# Side-chain replacements in a minibinder against a phage tail assembly protein

The target is a phage tail assembly protein from Campylobacter.

Target sequence: MAKAKSNVVEENGNQYTVIALSDGREIKIRHPKGKDLRFAMNGSGGNDADIVFKLSSTLTCLSLDELDELQAKDCSLIIKEVAAFLA

Starting binder sequence: SESLAEQLERELEAFIREVERMLEEIPDDEEIDDREYAKAIVEEFFDEFIDFLEGLSPEDMRQFSELLHVALRLLLRLRRILRAGLARRRARNQ

The predicted pose of the binder on its target:
């Protein structure tokens, strides 16, 4: 019997955490590199929340508008996973 | 009366103060993995935020964007506190 980490996958040299949204979709969240944070900071205009939100957009490949249209629970679950990478 | 944003901020600030206290109380000889410790605390912080949201009426959920901005601002403060506290502890244990 094997214990598997089924929520992490590797594709094309990148690792992703996969989560299920309340509407049944699966979202892949790419594990960040330092350049991802630096890029998000350069484009954000200085607001800490905007930096995290833009990073979330980068790592999920969802636009900011698509993130804004998610159910609050789903948006919060995505941001929780991204925030854990920044710990 | 206190707004929802102010209520959330008060609750999350209390969480952060508890984390500050906990960081100073970790026994010097306890082995911890700093990264995993910090990740667990950040996850608990967000679980508290999510619990706050679950207690809201549908009408109050219209403030979600404002409440999320409060949580993210405080998250970044928590991150700095975690990094500084864990770094101080590691320096003491050398």
């Amino acid at each position: 019997m094997a214990k598997a980490k089924s929520n992490v996958v590797e594709e094309n040299g990148n690792q992703y955490t996969v989560i299920a949204l309340s509407d049944g979709r699966e979202i892949k969240i790419r594990h960040p590199k330092g350049k991802d944070l630096r890029f998000a900071m350069n484009g954000s205009g200085g607001n800490d929340a905007d930096i995290v939100f833009k990073l979330s957009s980068t790592l999920t490949c969802l636009s900011l508008d698509e993130l804004d249209e998610l159910q609050a629970k789903d948006c919060s679950l995505i941001i929780k996973e991204v925030a854990a990478f920044l710990a | 009366s206190e707004s929802l944003a102010e209520q959330l901020e008060r609750e999350l600030e209390a969480f952060i103060r508890e984390v500050e206290r906990m960081l100073e109380e970790i026994p010097d000889d306890e082995e911890i993995d700093d990264r995993e410790y910090a990740k667990a605390i950040v996850e608990e912080f967000f679980d508290e935020f999510i619990d706050f949201l679950e207690g809201l009426s549908p009408e109050d959920m219209r403030q979600f964007s404002e409440l999320l901005h409060v949580a993210l601002r405080l998250l970044l403060r928590l991150r700095r506190i975690l990094r500084a506290g864990l770094a101080r502890r590691r320096a003491r244990n050398q």

All structures and outcomes described here come from computation rather than measurement.

## Valine 42 to glutamine and arginine 83 to alanine

The first step changes binder valine 42 to glutamine and arginine 83 to alanine, and is expected to hurt greatly. Val42, in helix 2, rests against target Ala83 and Ala87, while Arg83, in helix 3, hydrogen-bonds to the Ala87 backbone. The variant cannot be placed reliably on the target. Either replacement could be responsible, and the starting design remains the current lead.

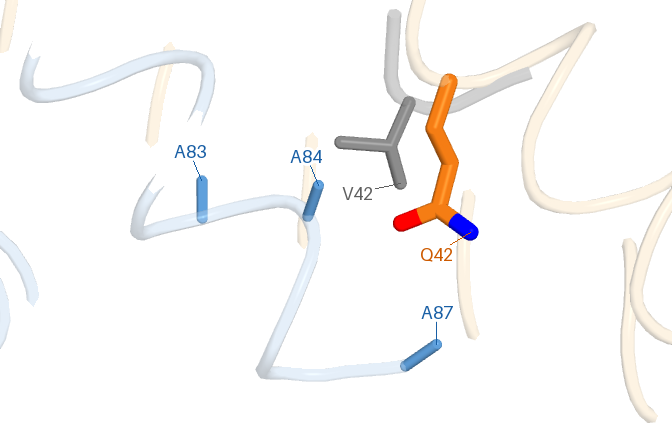
Valine 42 (old side chain, gray) to glutamine (new, orange), with target Ala83, Ala84 and Ala87 (blue). Throughout, dashed lines are the polar contacts of just the one model drawn; a bond that most other predictions lack is treated as absent in the text.

## Phenylalanine 64 to methionine and arginine 79 to valine

Changing phenylalanine 64 to methionine and arginine 79 to valine makes binding far less likely, by the model. From helix 3, Phe64 contacts target Ala72 and Cys75, and Arg79 hydrogen-bonds to the backbone of target Leu86. No dependable complex emerges. A valine side chain cannot make that bond, but this loss cannot be separated from removal of the ring.

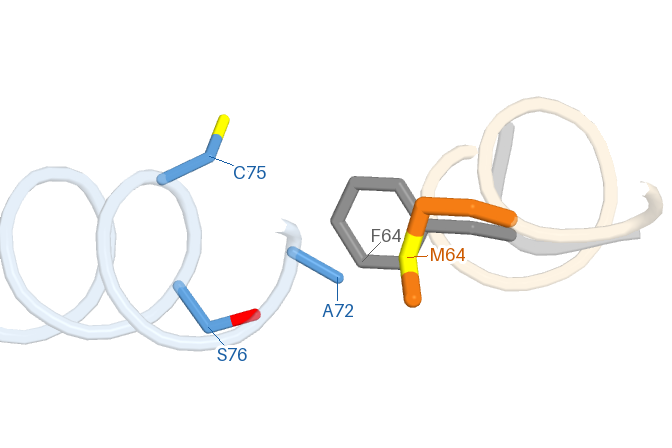
Phenylalanine 64 to methionine, with target Ala72, Cys75 and Ser76.

## Isoleucine 50 to leucine and leucine 68 to isoleucine

Together, isoleucine 50 to leucine and leucine 68 to isoleucine are predicted to be harmless, with no clear benefit. In helix 2, Ile50 lies against target Ser76, whereas leucine only grazes Ser76 and Lys80. In helix 3, position 68 keeps target Phe53 and adds Ile79, and binder Leu72 also reaches Phe53. Gains and losses may cancel, and the current lead stays.

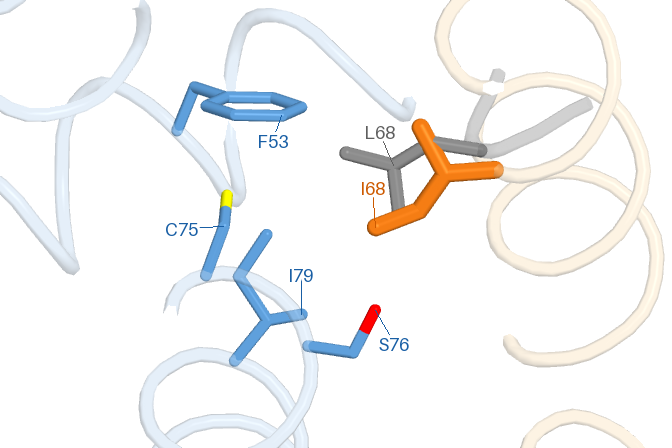
Leucine 68 to isoleucine, with target Phe53 and Ile79.

## Phenylalanine 64 to tyrosine

Converting phenylalanine 64 to tyrosine is expected to help. The ring still meets target Ala72 and Cys75, and the added hydroxyl hydrogen-bonds to the backbone and side chain of target Ser76. Elsewhere, binder Lys39 gains contact with target Ala84. The benefit probably comes from adding polar bonds without giving up the ring's packing. Tyr64 joins the current lead.

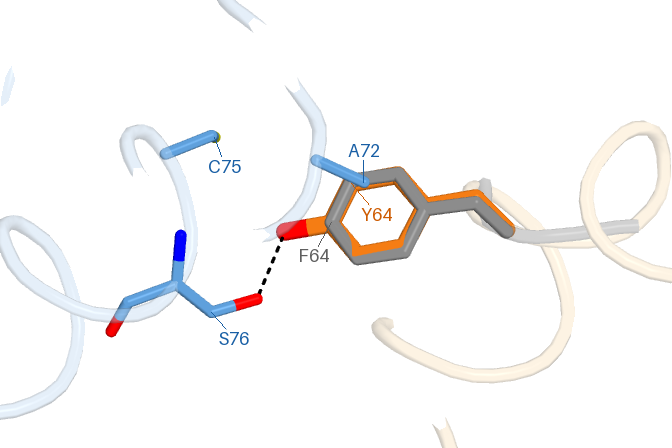
Phenylalanine 64 to tyrosine, with target Ala72, Cys75 and Ser76.

## Leucine 68 to phenylalanine

The replacement of leucine 68 by phenylalanine is predicted to be very harmful. Leu68 sits against target Phe53, but the variant has no trustworthy docked arrangement. A broad, rigid ring may not fit a space that accepts leucine or isoleucine. Leucine is retained.

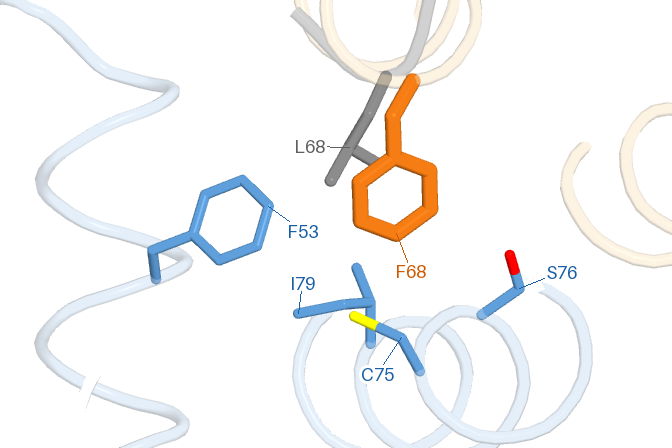
Leucine 68 to phenylalanine, with target Phe53, Cys75, Ser76 and Ile79.

## Isoleucine 50 to alanine

Shortening isoleucine 50 to alanine leaves the design much less likely to bind, by the model. Ile50 covers target Ser76, and with alanine the binder's placement becomes uncertain. A lone methyl group is probably too small to fill this space, so Ile50 stays.

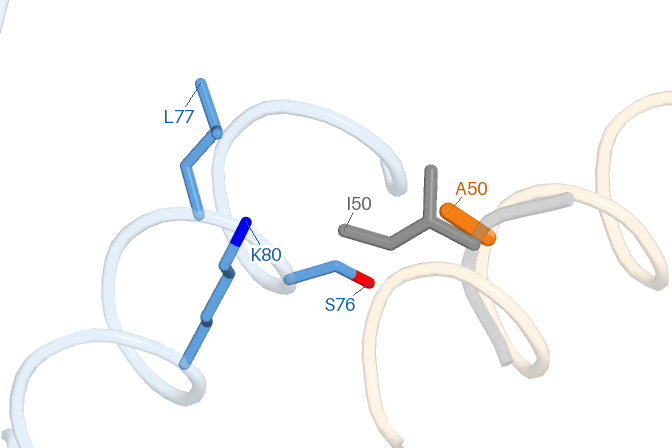
Isoleucine 50 to alanine, with target Ser76, Leu77 and Lys80.

## Glutamate 54 to isoleucine

This step, glutamate 54 to isoleucine in helix 2, is expected to hurt badly. Glu54 only brushes target Lys73, and isoleucine makes no consistent target contact. So faint a contact does not explain the size of the effect, though lost attraction to the positive lysine may contribute. Glutamate is kept.

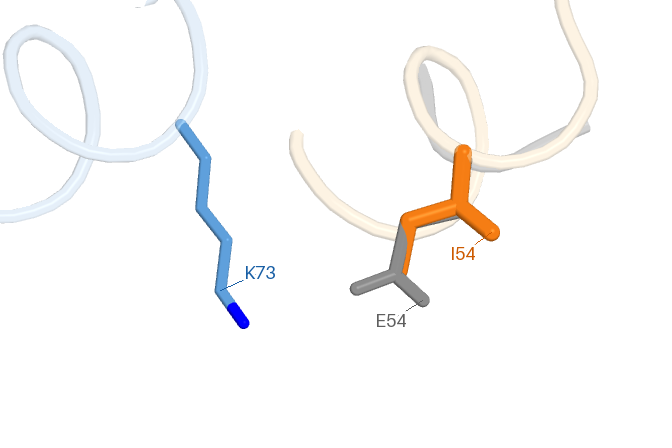
Glutamate 54 to isoleucine, with target Lys73.

## Leucine 68 to methionine

Changing leucine 68 to methionine is predicted to be helpful. Where leucine meets target Phe53, methionine also reaches Ser76 and Ile79. Its flexible, unbranched chain plausibly follows this surface better than a branched chain or a ring can. The current lead now carries Tyr64 and Met68.

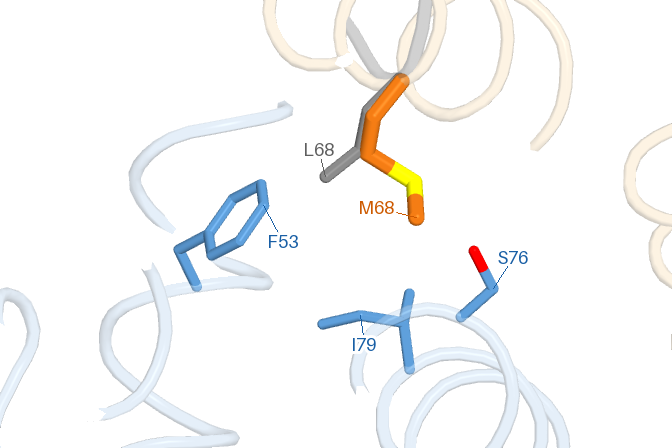
Leucine 68 to methionine, with target Phe53, Ser76 and Ile79.

## Phenylalanine 46 to arginine

By the model, converting phenylalanine 46 to arginine makes binding far less likely. Phe46, in helix 2, lies across target Ile79, Lys80 and Ala83; the variant finds no convincing fit. A positive charge probably suits neither the nonpolar surface nor the neighboring lysine, and the replacement is dropped.

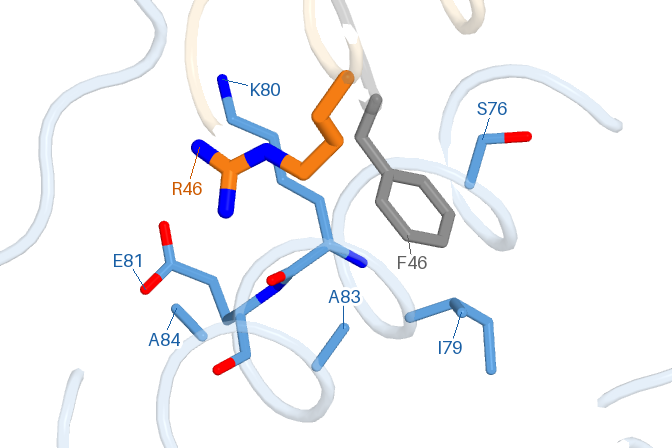
Phenylalanine 46 to arginine, overlaid on the earlier design's pose, with target Ile79, Lys80 and Ala83.

## Phenylalanine 49 to isoleucine

Changing phenylalanine 49 to isoleucine, also in helix 2, is expected to hurt. The ring's glancing contact with target Ser76 disappears. Binder Met61 gains contact with target Ala72, but binder Tyr64 loses the hydrogen bond it makes to the Ala72 backbone in the current lead. Phe49 may therefore help position nearby side chains, and it stays.

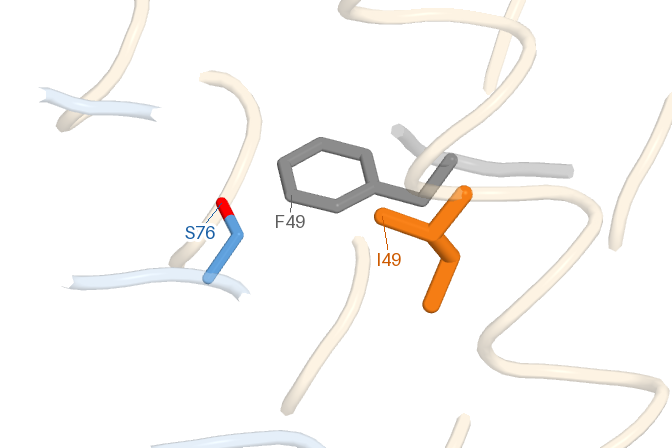
Phenylalanine 49 to isoleucine, with target Ser76.

## Phenylalanine 46 to tyrosine

The step from phenylalanine 46 to tyrosine is predicted to be strongly harmful. The contacts with target Ile79, Lys80 and Ala83 give way to an ill-defined complex. Unlike at binder position 64, the hydroxyl here may be buried without a good partner, giving up its bonds to water for little return. The current lead is unchanged.

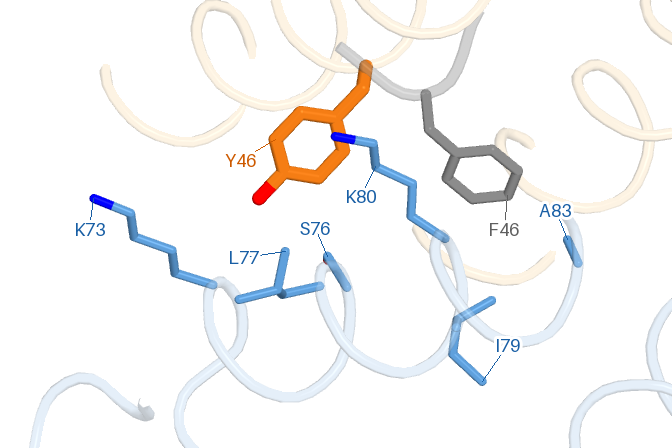
Phenylalanine 46 to tyrosine, with target Ser76, Ile79, Lys80 and Ala83.

## Phenylalanine 46 to glutamate and phenylalanine 49 to methionine

Pairing phenylalanine 46 to glutamate with phenylalanine 49 to methionine is expected to hurt severely. The rings facing target Ile79, Lys80, Ala83 and, loosely, Ser76 are removed, and no reliable binding mode remains. Burying a carboxylate is a plausible cause, but the two effects are not separated. Neither replacement is kept.

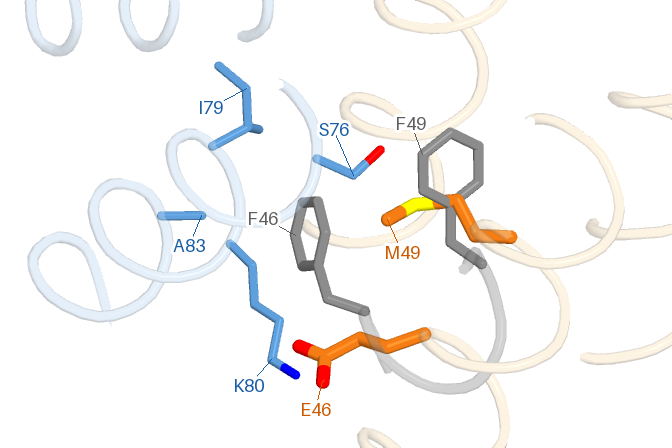
Phenylalanine 46 to glutamate and phenylalanine 49 to methionine, with target Ser76, Ile79, Lys80 and Ala83.

## Tyrosine 64 to methionine

With tyrosine 64 changed to methionine, the design is far less likely to bind, by the model. Tyr64 rests on target Ala72 and Cys75 and hydrogen-bonds to Ala72 and Ser76. Methionine has neither ring nor hydroxyl, and the variant's position is unresolved. This suggests that Met64 alone could account for the outcome of its earlier pairing with Val79. Tyrosine stays.

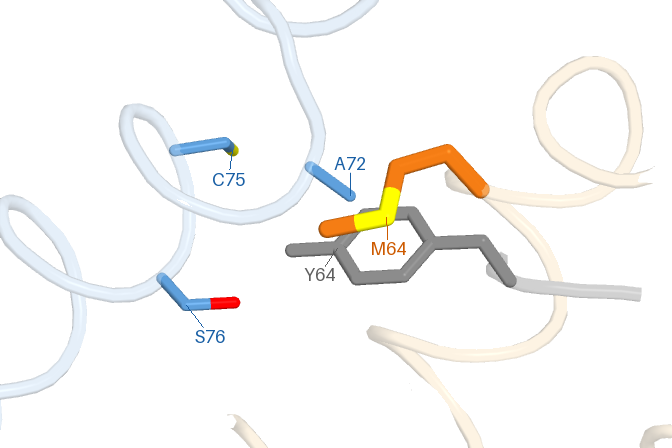
Tyrosine 64 to methionine, with target Ala72, Cys75 and Ser76.

## Tyrosine 64 to isoleucine

Converting tyrosine 64 to isoleucine is predicted to be highly harmful. The shorter, branched side chain cannot reproduce the hydrogen bonds to target Ala72 and Ser76, and no credible complex is obtained. Nonpolar character alone seems insufficient here, and the current lead keeps Tyr64.

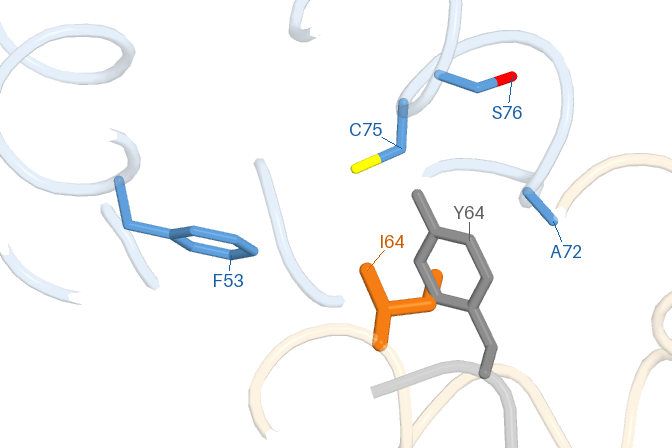
Tyrosine 64 to isoleucine, with target Phe53, Ala72, Cys75 and Ser76.

## Alanine 38 to leucine

Enlarging alanine 38 to leucine in helix 2 is expected to hurt. Alanine sits against target Ala87, which leucine merely skims. Binder Val42 also loses Ala87, and binder Leu75 loses target Ala83. The extra bulk may push this end of the interface apart, so alanine remains.

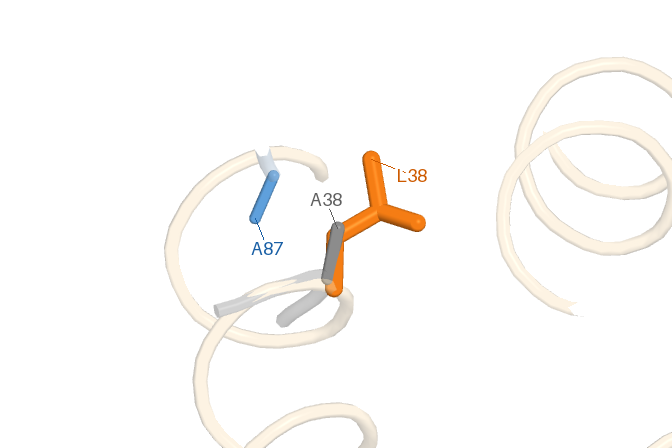
Alanine 38 to leucine, with target Ala87.

## Valine 42 to methionine

Changing valine 42 to methionine makes the design more likely to bind, by the model. Valine contacts target Ala83 and Ala87, and methionine keeps only Ala87. Binder Phe46 gains target Ser76, but it and binder Leu75 lose Ala83, while binder Ala38 loses Ala87. These shifts, mostly losses, do not explain the improvement. Met42 joins Tyr64 and Met68 in the current lead.

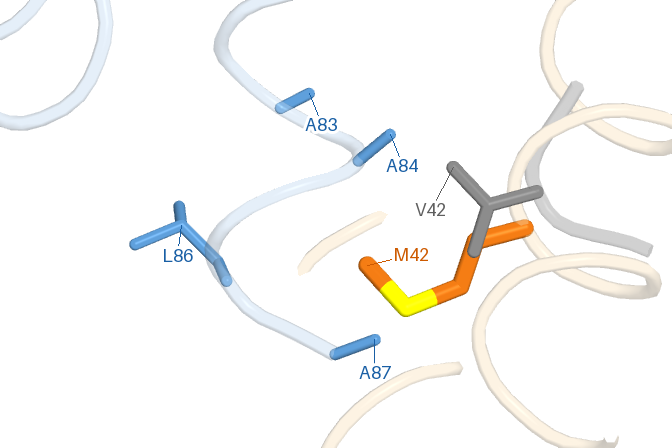
Valine 42 to methionine, with target Ala83, Ala84, Leu86 and Ala87.

## Phenylalanine 46 to methionine and leucine 76 to phenylalanine

Combining phenylalanine 46 to methionine with leucine 76 to phenylalanine is predicted to be helpful. Position 46 goes from touching target Ser76, Ile79 and Lys80 to Lys80 alone. In helix 3, Leu76 meets only target Asp48 in the current lead, whereas phenylalanine adds Val52 and Leu86. The wider nonpolar contact may help, but neither replacement is tested alone. Both are carried forward.

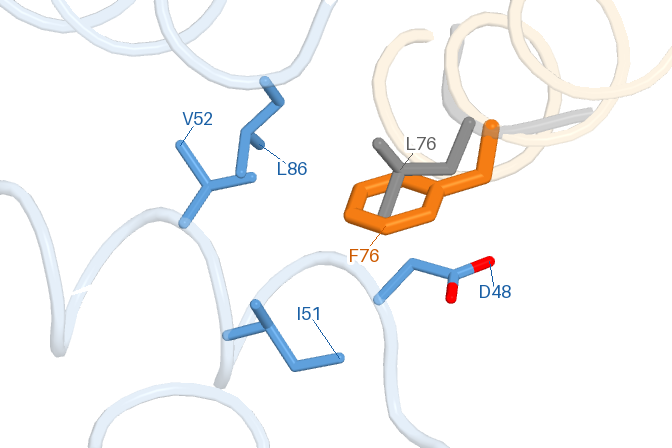
Leucine 76 to phenylalanine, with target Asp48, Ile51, Val52 and Leu86.

## The final design and what the target wants

The best design overall carries Met42, Met46, Tyr64, Met68 and Phe76. By the model, it is far more likely to bind than the starting design, and its interface is predicted with confidence.

Final binder sequence: SESLAEQLERELEAFIREVERMLEEIPDDEEIDDREYAKAIMEEFMDEFIDFLEGLSPEDMRQYSELMHVALRLLFRLRRILRAGLARRRARNQ

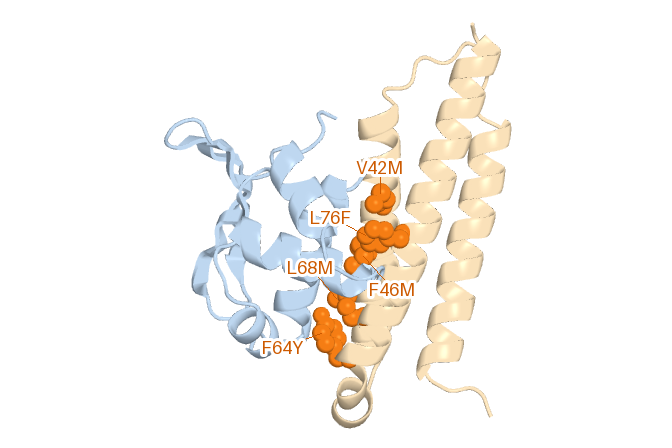
The final complex, with the target pale blue, the binder pale orange and side chains that differ from the start as orange spheres.

The predictions favor a largely nonpolar face on two binder helices, supported by polar bonds. On helix 3, they favor tyrosine at 64, bonding to target Ala72 and Ser76, and flexible methionine at 68, against target Phe53 and Ile79. Binder Leu72 and Phe76 extend this face over target Ala49, Val52 and Leu86. Binder Arg79 and Arg83 bond to the target's backbone at Leu86 and Ala87, although their individual contributions are untested.

On helix 2, the predictions favor small alanine at 38, methionine at 42, a sizeable nonpolar side chain at 46 (phenylalanine, or methionine alongside Phe76) and isoleucine-sized bulk at 50. Binder Asp47, never varied, forms a salt bridge with target Lys80. Binder Phe49 and Glu54 are worth keeping despite their marginal contacts.

The predictions disfavor a charge or a tyrosine hydroxyl at binder position 46, loss of the ring at 64, phenylalanine at 68, truncation at 50 and added bulk at 38.